# Redesigning a minibinder against an NYN domain-containing protein

The target is an NYN domain-containing protein from Mycoplasmatota.

Target sequence: MEKRKKIAVLIDYDNFNREKYFPVLFEELNEIGDILIKYAFYSNLNDSTIKDKFIKHGIEPMSQIAYTKGKNAVDIRMAIEAMSLLEKDYIDCICLATSDSDFTPLVYELQKHNRYVIGAGDKANETYKNSFNSFISVDKITSRPSLKETDETKDVFVNLVKTINRIIESNHDEKGFSDFSYVILTLKNQMKDFNPKNYGAKNKQVLPFFQNELKQYYQLNKQGTIYSIKIK

Starting binder: MKKFSSKKDLKILLKYAEVFKEVLKAFSKNKDPDKFKDFKSDDPEVKEFAKEFKKYLKKNRKKYKSKDELFDAFDEFIKEYMKR

Folding the sequences together gives this model.
């Protein structure tokens, strides 16, 4: 039985400021656990509408007055507040909502203190996403490709299928079957933002995703409670 | 362009973050950020930083009177400390 995580969310509003992403982010996090803390960090004190947006979404504002207009003041405040959360033993998961890869050292520091660290961002680079335990690509979730429209739709599946094929080809029996659980664990480790919803699935359920959306690519065998997978 | 400098600055800041957390606790308790308790650490660089930051805060006691200003003090001090 998997325990629900206790999540603190830290939002770098200067770099994660599209209000439409807040419901998407919180829905994704609520599938993983309970959101206990929502902080947002921002530098624009002249925009009075920012507080209203935070109140609307249950977000606590953590503004920073920048005396020199340096862009690091918000980053420093966010990093120190994240480190202060380590004093709260009941918080076992910290989500950093920012695409700014300058936060990579913070990700590693939180992980050293045994926290599960979730990233969330819009068009974040691959190296940055891979530093997290898991990542929520809000851009991919809100702009899901249509499977029926274009060669671009096929390109999205092509990259996923290439990754899965490499995993299967690296570890299979003489008949070409790999352990399905091993393939999924390895896929999630190599693709931190893997989410069936990015590929048109209605939910995050992995087995139905392979049985339906990916059925033209893979054969699944079941023996007892154990599934194995083979490239078609 | 400035991302390499920003990553380096944050890594350095995180090294000394525990000292700053004690400063914030002292400020929250008594409004005296230079009166944090003696910092215990196995890292002599962190101990030296804590000693020097305490001196800095004492010297500038009237300048930094809010939590936000203490964040600025920490950033300013780290930048000057790293030039030594």
């Amino acid at each position: 039985m998997e325990k629900r995580k206790k999540i603190a969310v830290l939002i770098d509003y200067d770099n994660f400021n599209r209000e439409k992403y807040f419901p998407v982010l919180f829905e994704e996090l609520n599938e993983i656990g309970d959101i206990l803390i929502k902080y947002a960090f921002y530098s624009n004190l002249n925009d009075s509408t920012i507080k209203d947006k935070f109140i609307k979404h249950g977000i606590e504002p953590m503004s920073q007055i920048a005396y020199t207009k340096g862009k690091n003041a918000v980053d420093i405040r966010m990093a120190i507040e994240a480190m202060s959360l380590l004093e709260k033993d009941y918080i076992d998961c910290i989500c950093l909502a920012t695409s700014d890869s300058d936060f990579t050292p913070l990700v590693y520091e939180l992980q050293k203190h045994n926290r599960y660290v979730i990233g969330a961002g819009d068009k974040a680079n691959e190296t940055y996403k891979n530093s997290f335990n898991s990542f929520i690509s809000v851009d991919k979730i809100t702009s899901r490709p249509s499977l029926k429209e274009t060669d671009e739709t096929k390109d999205v599946f092509v990259n996923l299928v290439k990754t899965i094929n490499r995993i299967i080809e690296s570890n299979h029996d003489e008949k070409g079957f790999s352990d399905f659980s091993y393939v999924i664990l390895t896929l999630k480790n190599q693709m931190k933002d893997f989410n069936p919803k990015n590929y048109g699935a209605k939910n995050k359920q992995v087995l139905p995703f392979f049985q339906n959306e990916l059925k033209q690519y893979y054969q699944l065998n079941k023996q007892g409670t154990i599934y194995s997978i083979k490239i078609k | 362009m400035k991302k390499f400098s920003s990553k380096k600055d944050l890594k350095i800041l995180l090294k000394y973050a525990e000292v700053f957390k004690e400063v914030l606790k002292a400020f929250s308790k008594n409004k005296d950020p230079d009166k944090f308790k003696d910092f215990k650490s196995d890292d002599p660089e962190v101990k030296e930083f804590a000693k020097e930051f305490k001196k800095y805060l004492k010297k500038n006691r009237k300048k930094y009177k809010s939590k936000d200003e203490l964040f600025d003090a920490f950033d300013e001090f780290i930048k000057e400390y790293m030039k030594r």

All structures and binding outcomes here are computed predictions, and none has been checked by measurement.

## S6E + L13V

The first candidate, S6E + L13V, is predicted to bind better than the starting design and becomes the incumbent. In the binder's first helix, L13 lies against target I76 and I80, while the shorter valine meets only I76. The pose shifts, bringing binder F71 and F74 onto I76 too, so the smaller side chain may let its neighbours settle in. Binder E6, in the opening loop, finds no lasting partner, and its contribution is unclear.

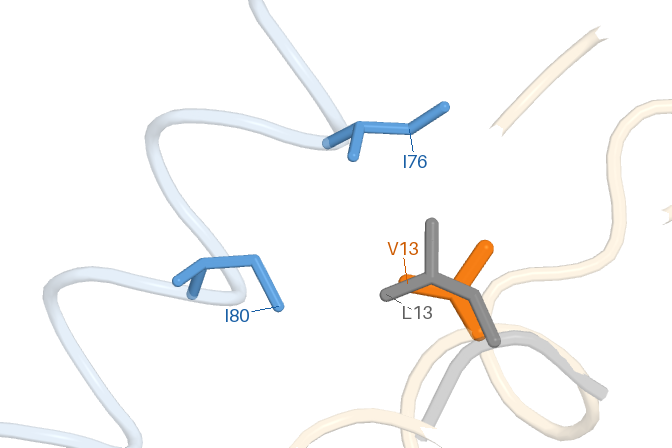
L13V beside target I76 and I80, with the old side chain in gray, the new one in orange and target residues in blue. Only one of the repeated predictions is pictured each time, with dashes for its possible hydrogen bonds; the text goes by what most predictions agree on, which may be fewer bonds.

## K8R + L10A + A17S

With K8R + L10A + A17S, the modelled interaction gets far weaker, and no reliable pose emerges. In the incumbent, K8 touches target N72, A17 grazes target I80 and M83, and L10 spreads across target D75, A79, F103 and P105. Cutting that leucine to alanine removes much of a greasy anchor, a plausible cause, though the other changes may share the blame.

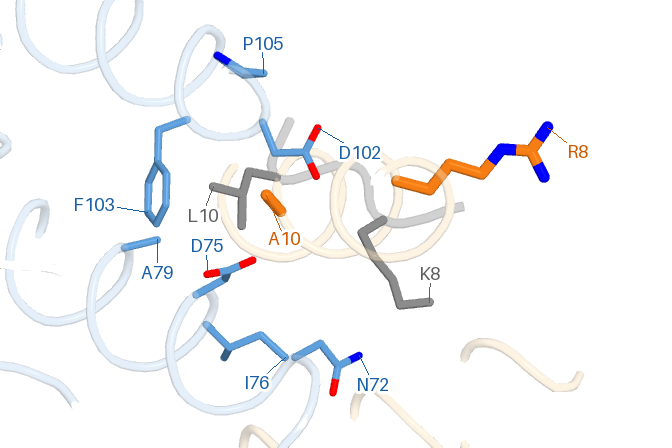
L10A and K8R with target N72, D75, A79, F103 and P105.

## F71N + D75F

F71N + D75F is a poorer predicted binder. Both positions lie in the binder's third helix, where F71 covers target Q64, I76, R77 and I80. Asparagine keeps I80 and hydrogen-bonds to target E81 and S84, while the new F75 extends from target I76 to Q64, A73 and I80. But the pose moves, and the first helix loses contacts with target P105 and E87, which may outweigh those gains.

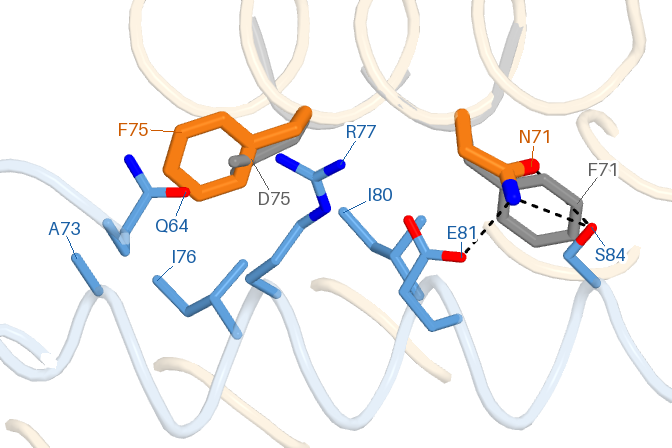
F71N and D75F near target I76, R77, I80, E81 and S84, with the old binder laid onto the new pose.

## K21I + K79N

K21I + K79N is predicted to bind better, and both changes carry forward. Binder K21 gives up a salt bridge to target E87, and isoleucine instead nestles against target M83 and S84. Binder K25 picks up the bridge and A17 gains contact with M83, so the design seems to add hydrophobic packing while keeping a charge pair. Binder position 79 merely loses a glancing touch with target N72.

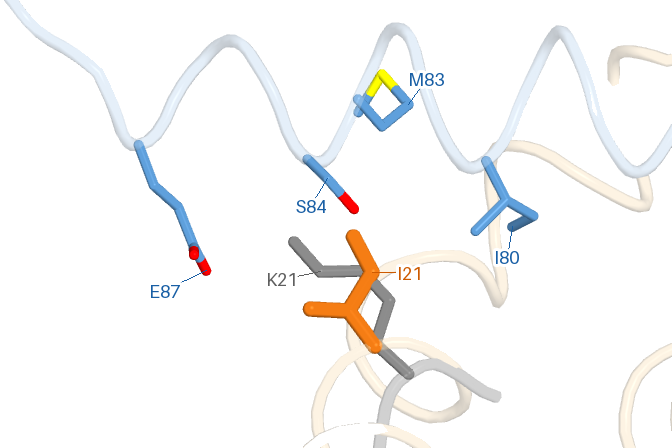
K21I beside target M83, S84 and E87.

## L10I + I21F

Next comes L10I + I21F, which is predicted to bind much worse. Isoleucine at binder position 10 keeps target F103 but loses D75 and P105. Phenylalanine at 21 leaves target M83, lying against S84 and E87 instead. Both replacements are still hydrophobic, which suggests that shape matters as well as greasiness.

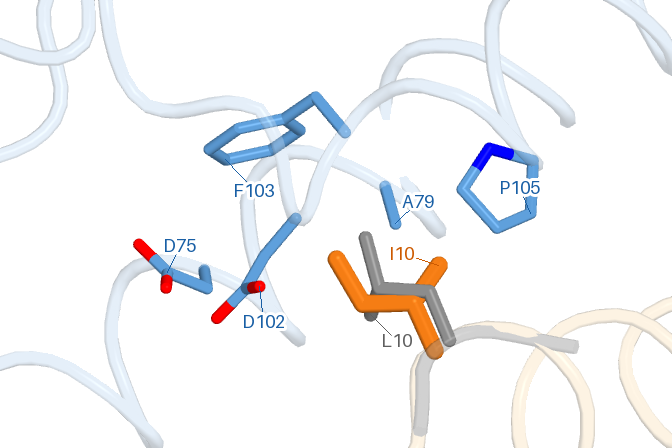
L10I with target D75, F103 and P105.

## F20L + K25P

The modelled interaction is far weaker for F20L + K25P, with no trustworthy placement on the target. The changes remove a ring that rests on target I80 and the lysine that pairs with target E87. Proline also lacks the backbone NH that helical hydrogen bonds need, so it may distort the first helix.

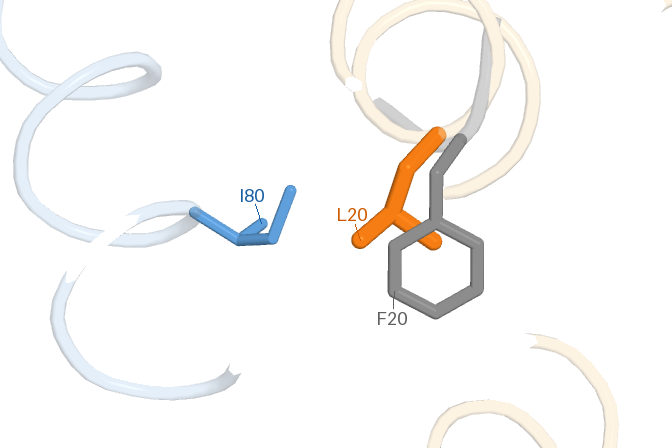
F20L near target I80, with the variant laid onto the earlier design's pose.

## V13L + D68Y + F71R

V13L + D68Y + F71R makes a much poorer predicted binder. Leucine at 13 adds contact with target I80, but Y68 loses the aspartate's salt bridge to target R77. Binder R71 pairs with target E81, yet gives up the phenylalanine's contact with target I76 and puts a positive charge beside R77. That arginine thus trades a partner for a repelling neighbour, a likely cost, and the pose shifts.

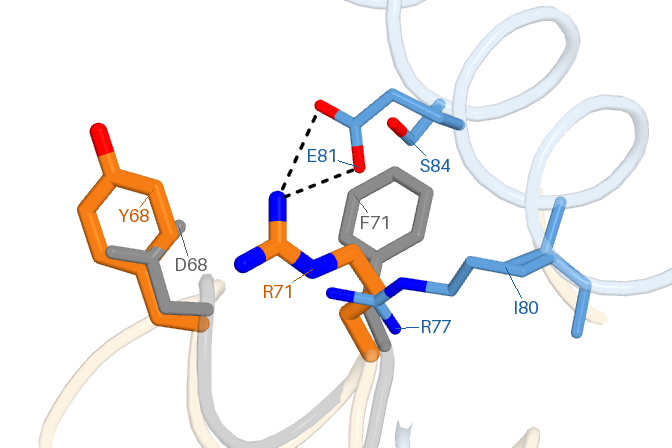
F71R and D68Y near target R77, I80 and E81, with the old binder laid onto the new pose.

## L10D + D75L

Swapping residue types with L10D + D75L leaves the modelled interaction far weaker and the pose unresolved. Binder L10 had rested on target D75, F103 and P105. An aspartate there would face an acidic residue and nonpolar surface, probably a poor match for both. Leucine at binder 75 might suit neighbouring target I76, but there is no dependable structure to judge it by.

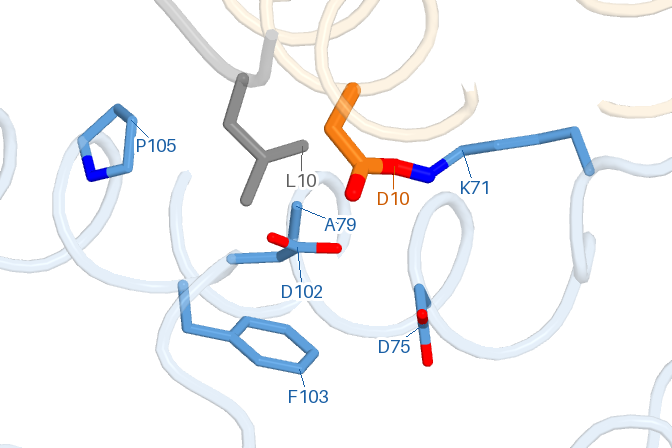
L10D with target D75, D102, F103 and P105.

## K8T + F71Y + D75S

K8T + F71Y + D75S is a better predicted binder and takes over as the incumbent. Where K8 only brushed the target, T8 makes a backbone hydrogen bond to target N72 and sits against I76. Binder K7 and L10 gain contacts with N72 and I76, respectively. Y71 keeps a ring on target R77 and I80, although both it and S75 ease away from I76. A better-seated opening loop could explain the gain, but the changes are not tested separately.

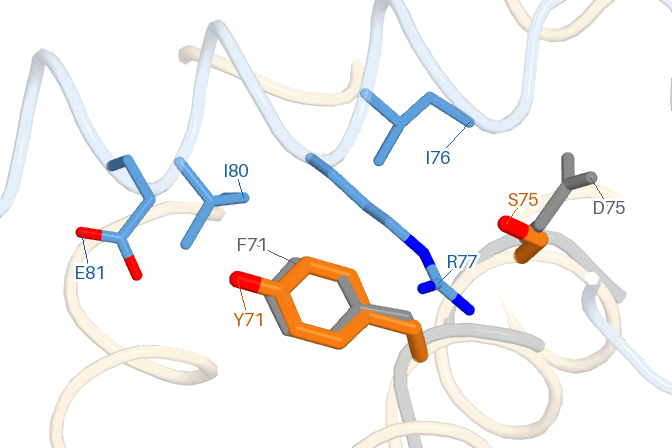
F71Y and D75S beside target I76, R77 and I80.

## E69Y + D72Y

E69Y + D72Y is predicted to bind about as well as the incumbent, which stays. Binder position 69 touches target Y67 either way. At 72, tyrosine trades the aspartate's contact with target A66 and hydrogen bond to the Y67 backbone for packing on Y67 and T68. The exchange appears roughly even.

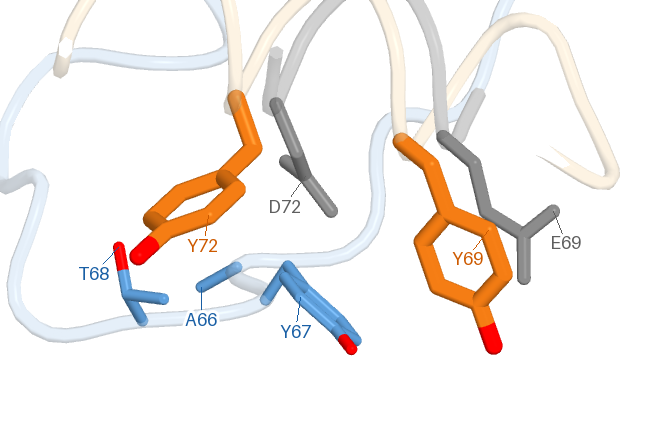
D72Y and E69Y beside target A66, Y67 and T68.

## L14Y + Y71E

For L14Y + Y71E, predicted binding is far worse, and the binder finds no convincing pose. L14 normally fits among the nonpolar target residues M83, P105 and L106, where tyrosine may be too bulky. Glutamate at 71 could in principle pair with target R77, but it removes the ring covering I80 and brings a negative charge near target E81.

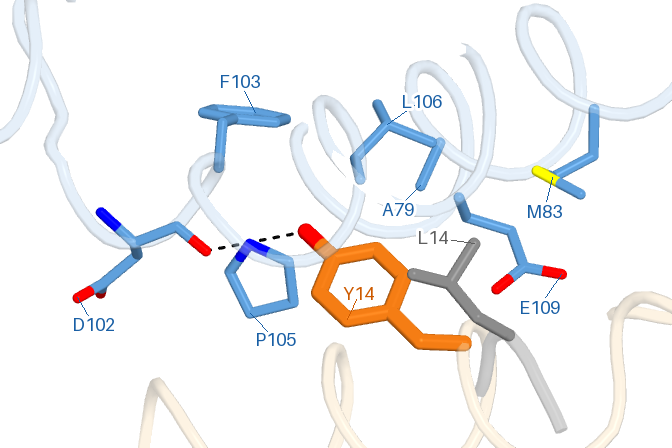
L14Y with target M83, P105 and L106.

## K3E + V13M + I21Y

The candidate K3E + V13M + I21Y is predicted to bind much worse. E3 loses a faint contact with target K69, and M13 touches target I76 and I80, just as the incumbent's valine does. Y21 repeats the phenylalanine's behaviour, leaving target M83 to lie against S84 and E87. Binder A17 loses M83 too, hinting that a ring at 21 holds this stretch of helix off the methionine.

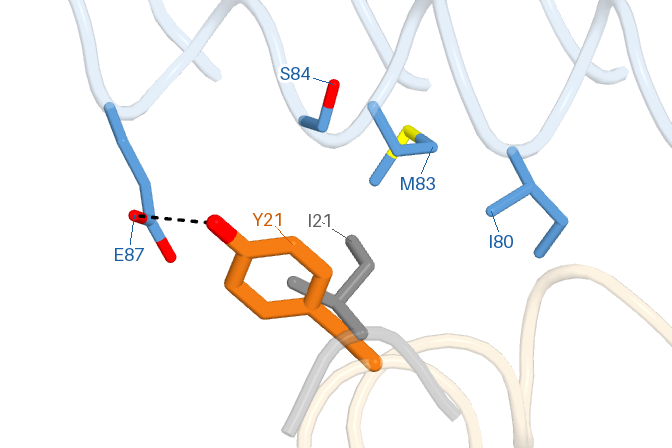
I21Y beside target M83, S84 and E87.

## L14Y + F74Y

L14Y + F74Y gives a far weaker modelled interaction. Y14 keeps target P105 and L106 but exchanges M83 for A79. Binder position 74 still meets target I80, now with a hydroxyl that may be costly to bury. Losing M83 is a reasonable suspect, though either tyrosine could be responsible.

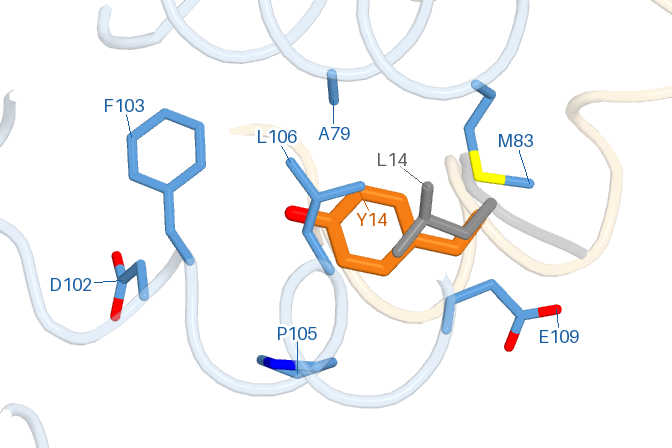
L14Y with target A79, M83, P105 and L106.

## D9Q + F20L + F74L

D9Q + F20L + F74L is a far poorer predicted binder. Q9 gains a hydrogen bond to target N72, where aspartate had no steady partner. Of the leucines replacing rings on target I80, L20 holds contact and L74 only skims it. The pose shifts, separating binder K7 from target N72 and D102 and breaking T8's hydrogen bond. The large rings may help hold the binder in register.

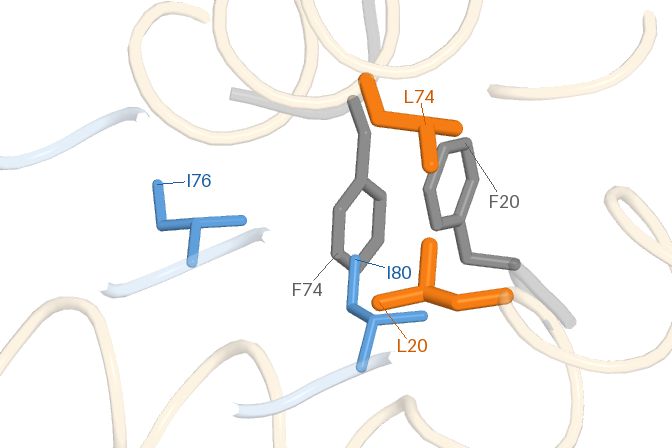
F20L and F74L near target I76 and I80.

## A17F + Y71I + D72I

With A17F + Y71I + D72I, the binder is predicted to bind much worse. F17 adds target I80 to alanine's contact with M83, and I71 retains target R77 and I80. I72 touches target Y67 but loses the hydrogen bond to its backbone. In the shifted pose, binder V13 leaves I80 and I21 leaves target M83 and S84, as though the ring at 17 props the helix away.

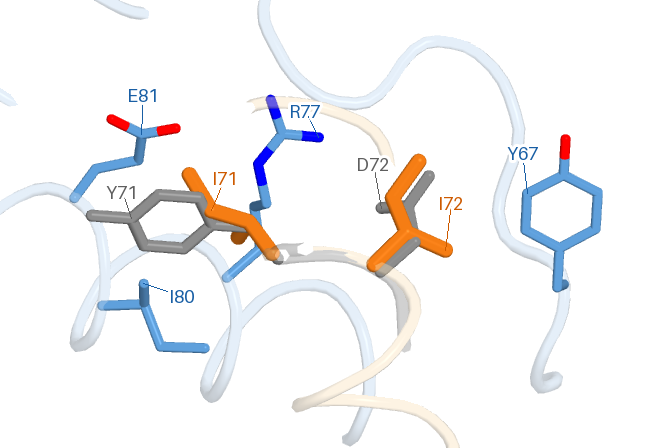
Y71I and D72I near target Y67, R77 and I80, with the old binder laid onto the new pose.

## K2M + L10F + A17K

The modelled interaction gets far weaker with K2M + L10F + A17K. Binder position 2 stays off the target. F10 gains target A79 and D102 but loses I76, while K17 keeps target M83 and forms a salt bridge to E109. However, the pose moves and binder K7 and T8 lose their hold on target N72. The larger side chains may be gaining contacts at the expense of overall fit.

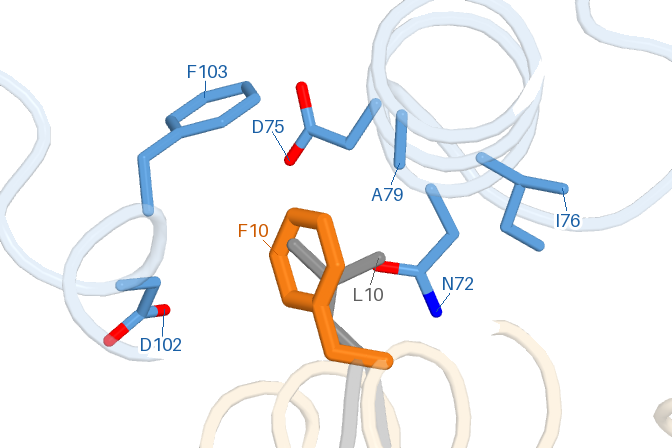
L10F with target N72, I76, A79, D102 and F103.

## L14K + E76Q

L14K + E76Q is predicted to bind far worse. Lysine keeps target P105 and forms a salt bridge with E109, but abandons the leucine's contacts with M83 and L106. Binder position 76 touches target T68 before and after, which points toward position 14: an exposed charge pair probably cannot repay the lost hydrophobic packing.

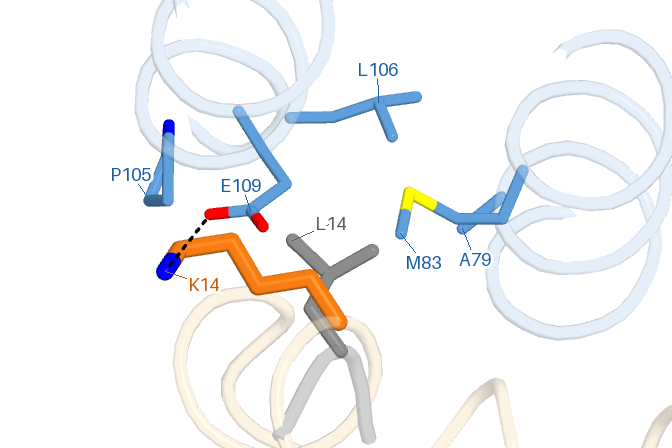
L14K with target M83, P105, L106 and E109.

## What this target wants

The best design comes from the K8T + F71Y + D75S candidate and also carries S6E, L13V, K21I and K79N. It is predicted to bind far better than the start, with a confidently modelled interface.

Final binder: MKKFSEKTDLKIVLKYAEVFIEVLKAFSKNKDPDKFKDFKSDDPEVKEFAKEFKKYLKKNRKKYKSKDELYDAFSEFINEYMKR

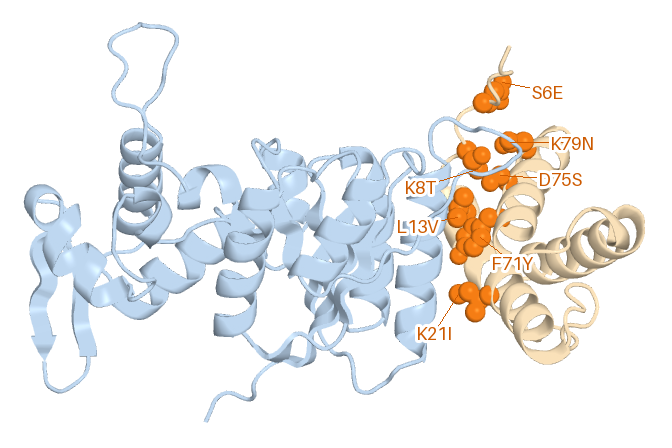
The final complex, with the target in pale blue, the binder in pale orange and side chains that differ from the start as orange spheres.

Because changes always come in groups, these preferences are inferences. The predictions favor closely fitted aliphatic side chains along the first helix: L10 against target D75, I76 and F103, L14 against M83, P105 and L106, and I21 against M83 and S84. They favor small residues alongside, with V13 on target I76 and I80 and A17 on M83. Aromatic rings at binder 20, 71 and 74 cover target I80, with Y71 also lying against R77.

Polar contacts frame this core. Binder K7, K25 and D68 pair with target D102, E87 and R77, respectively, and T8 makes a backbone hydrogen bond to target N72. Binder positions 69 and 72, facing target Y67, tolerate a joint change to tyrosine without a predicted gain.

The predictions argue against replacing either leucine at 10 or 14, enlarging 13 or 17, putting a ring at 21 or a proline at 25, and removing the rings around target I80. Above all, they disfavor gaining a salt bridge or hydrogen bond at the cost of well-fitted packing on target I76, I80 and M83.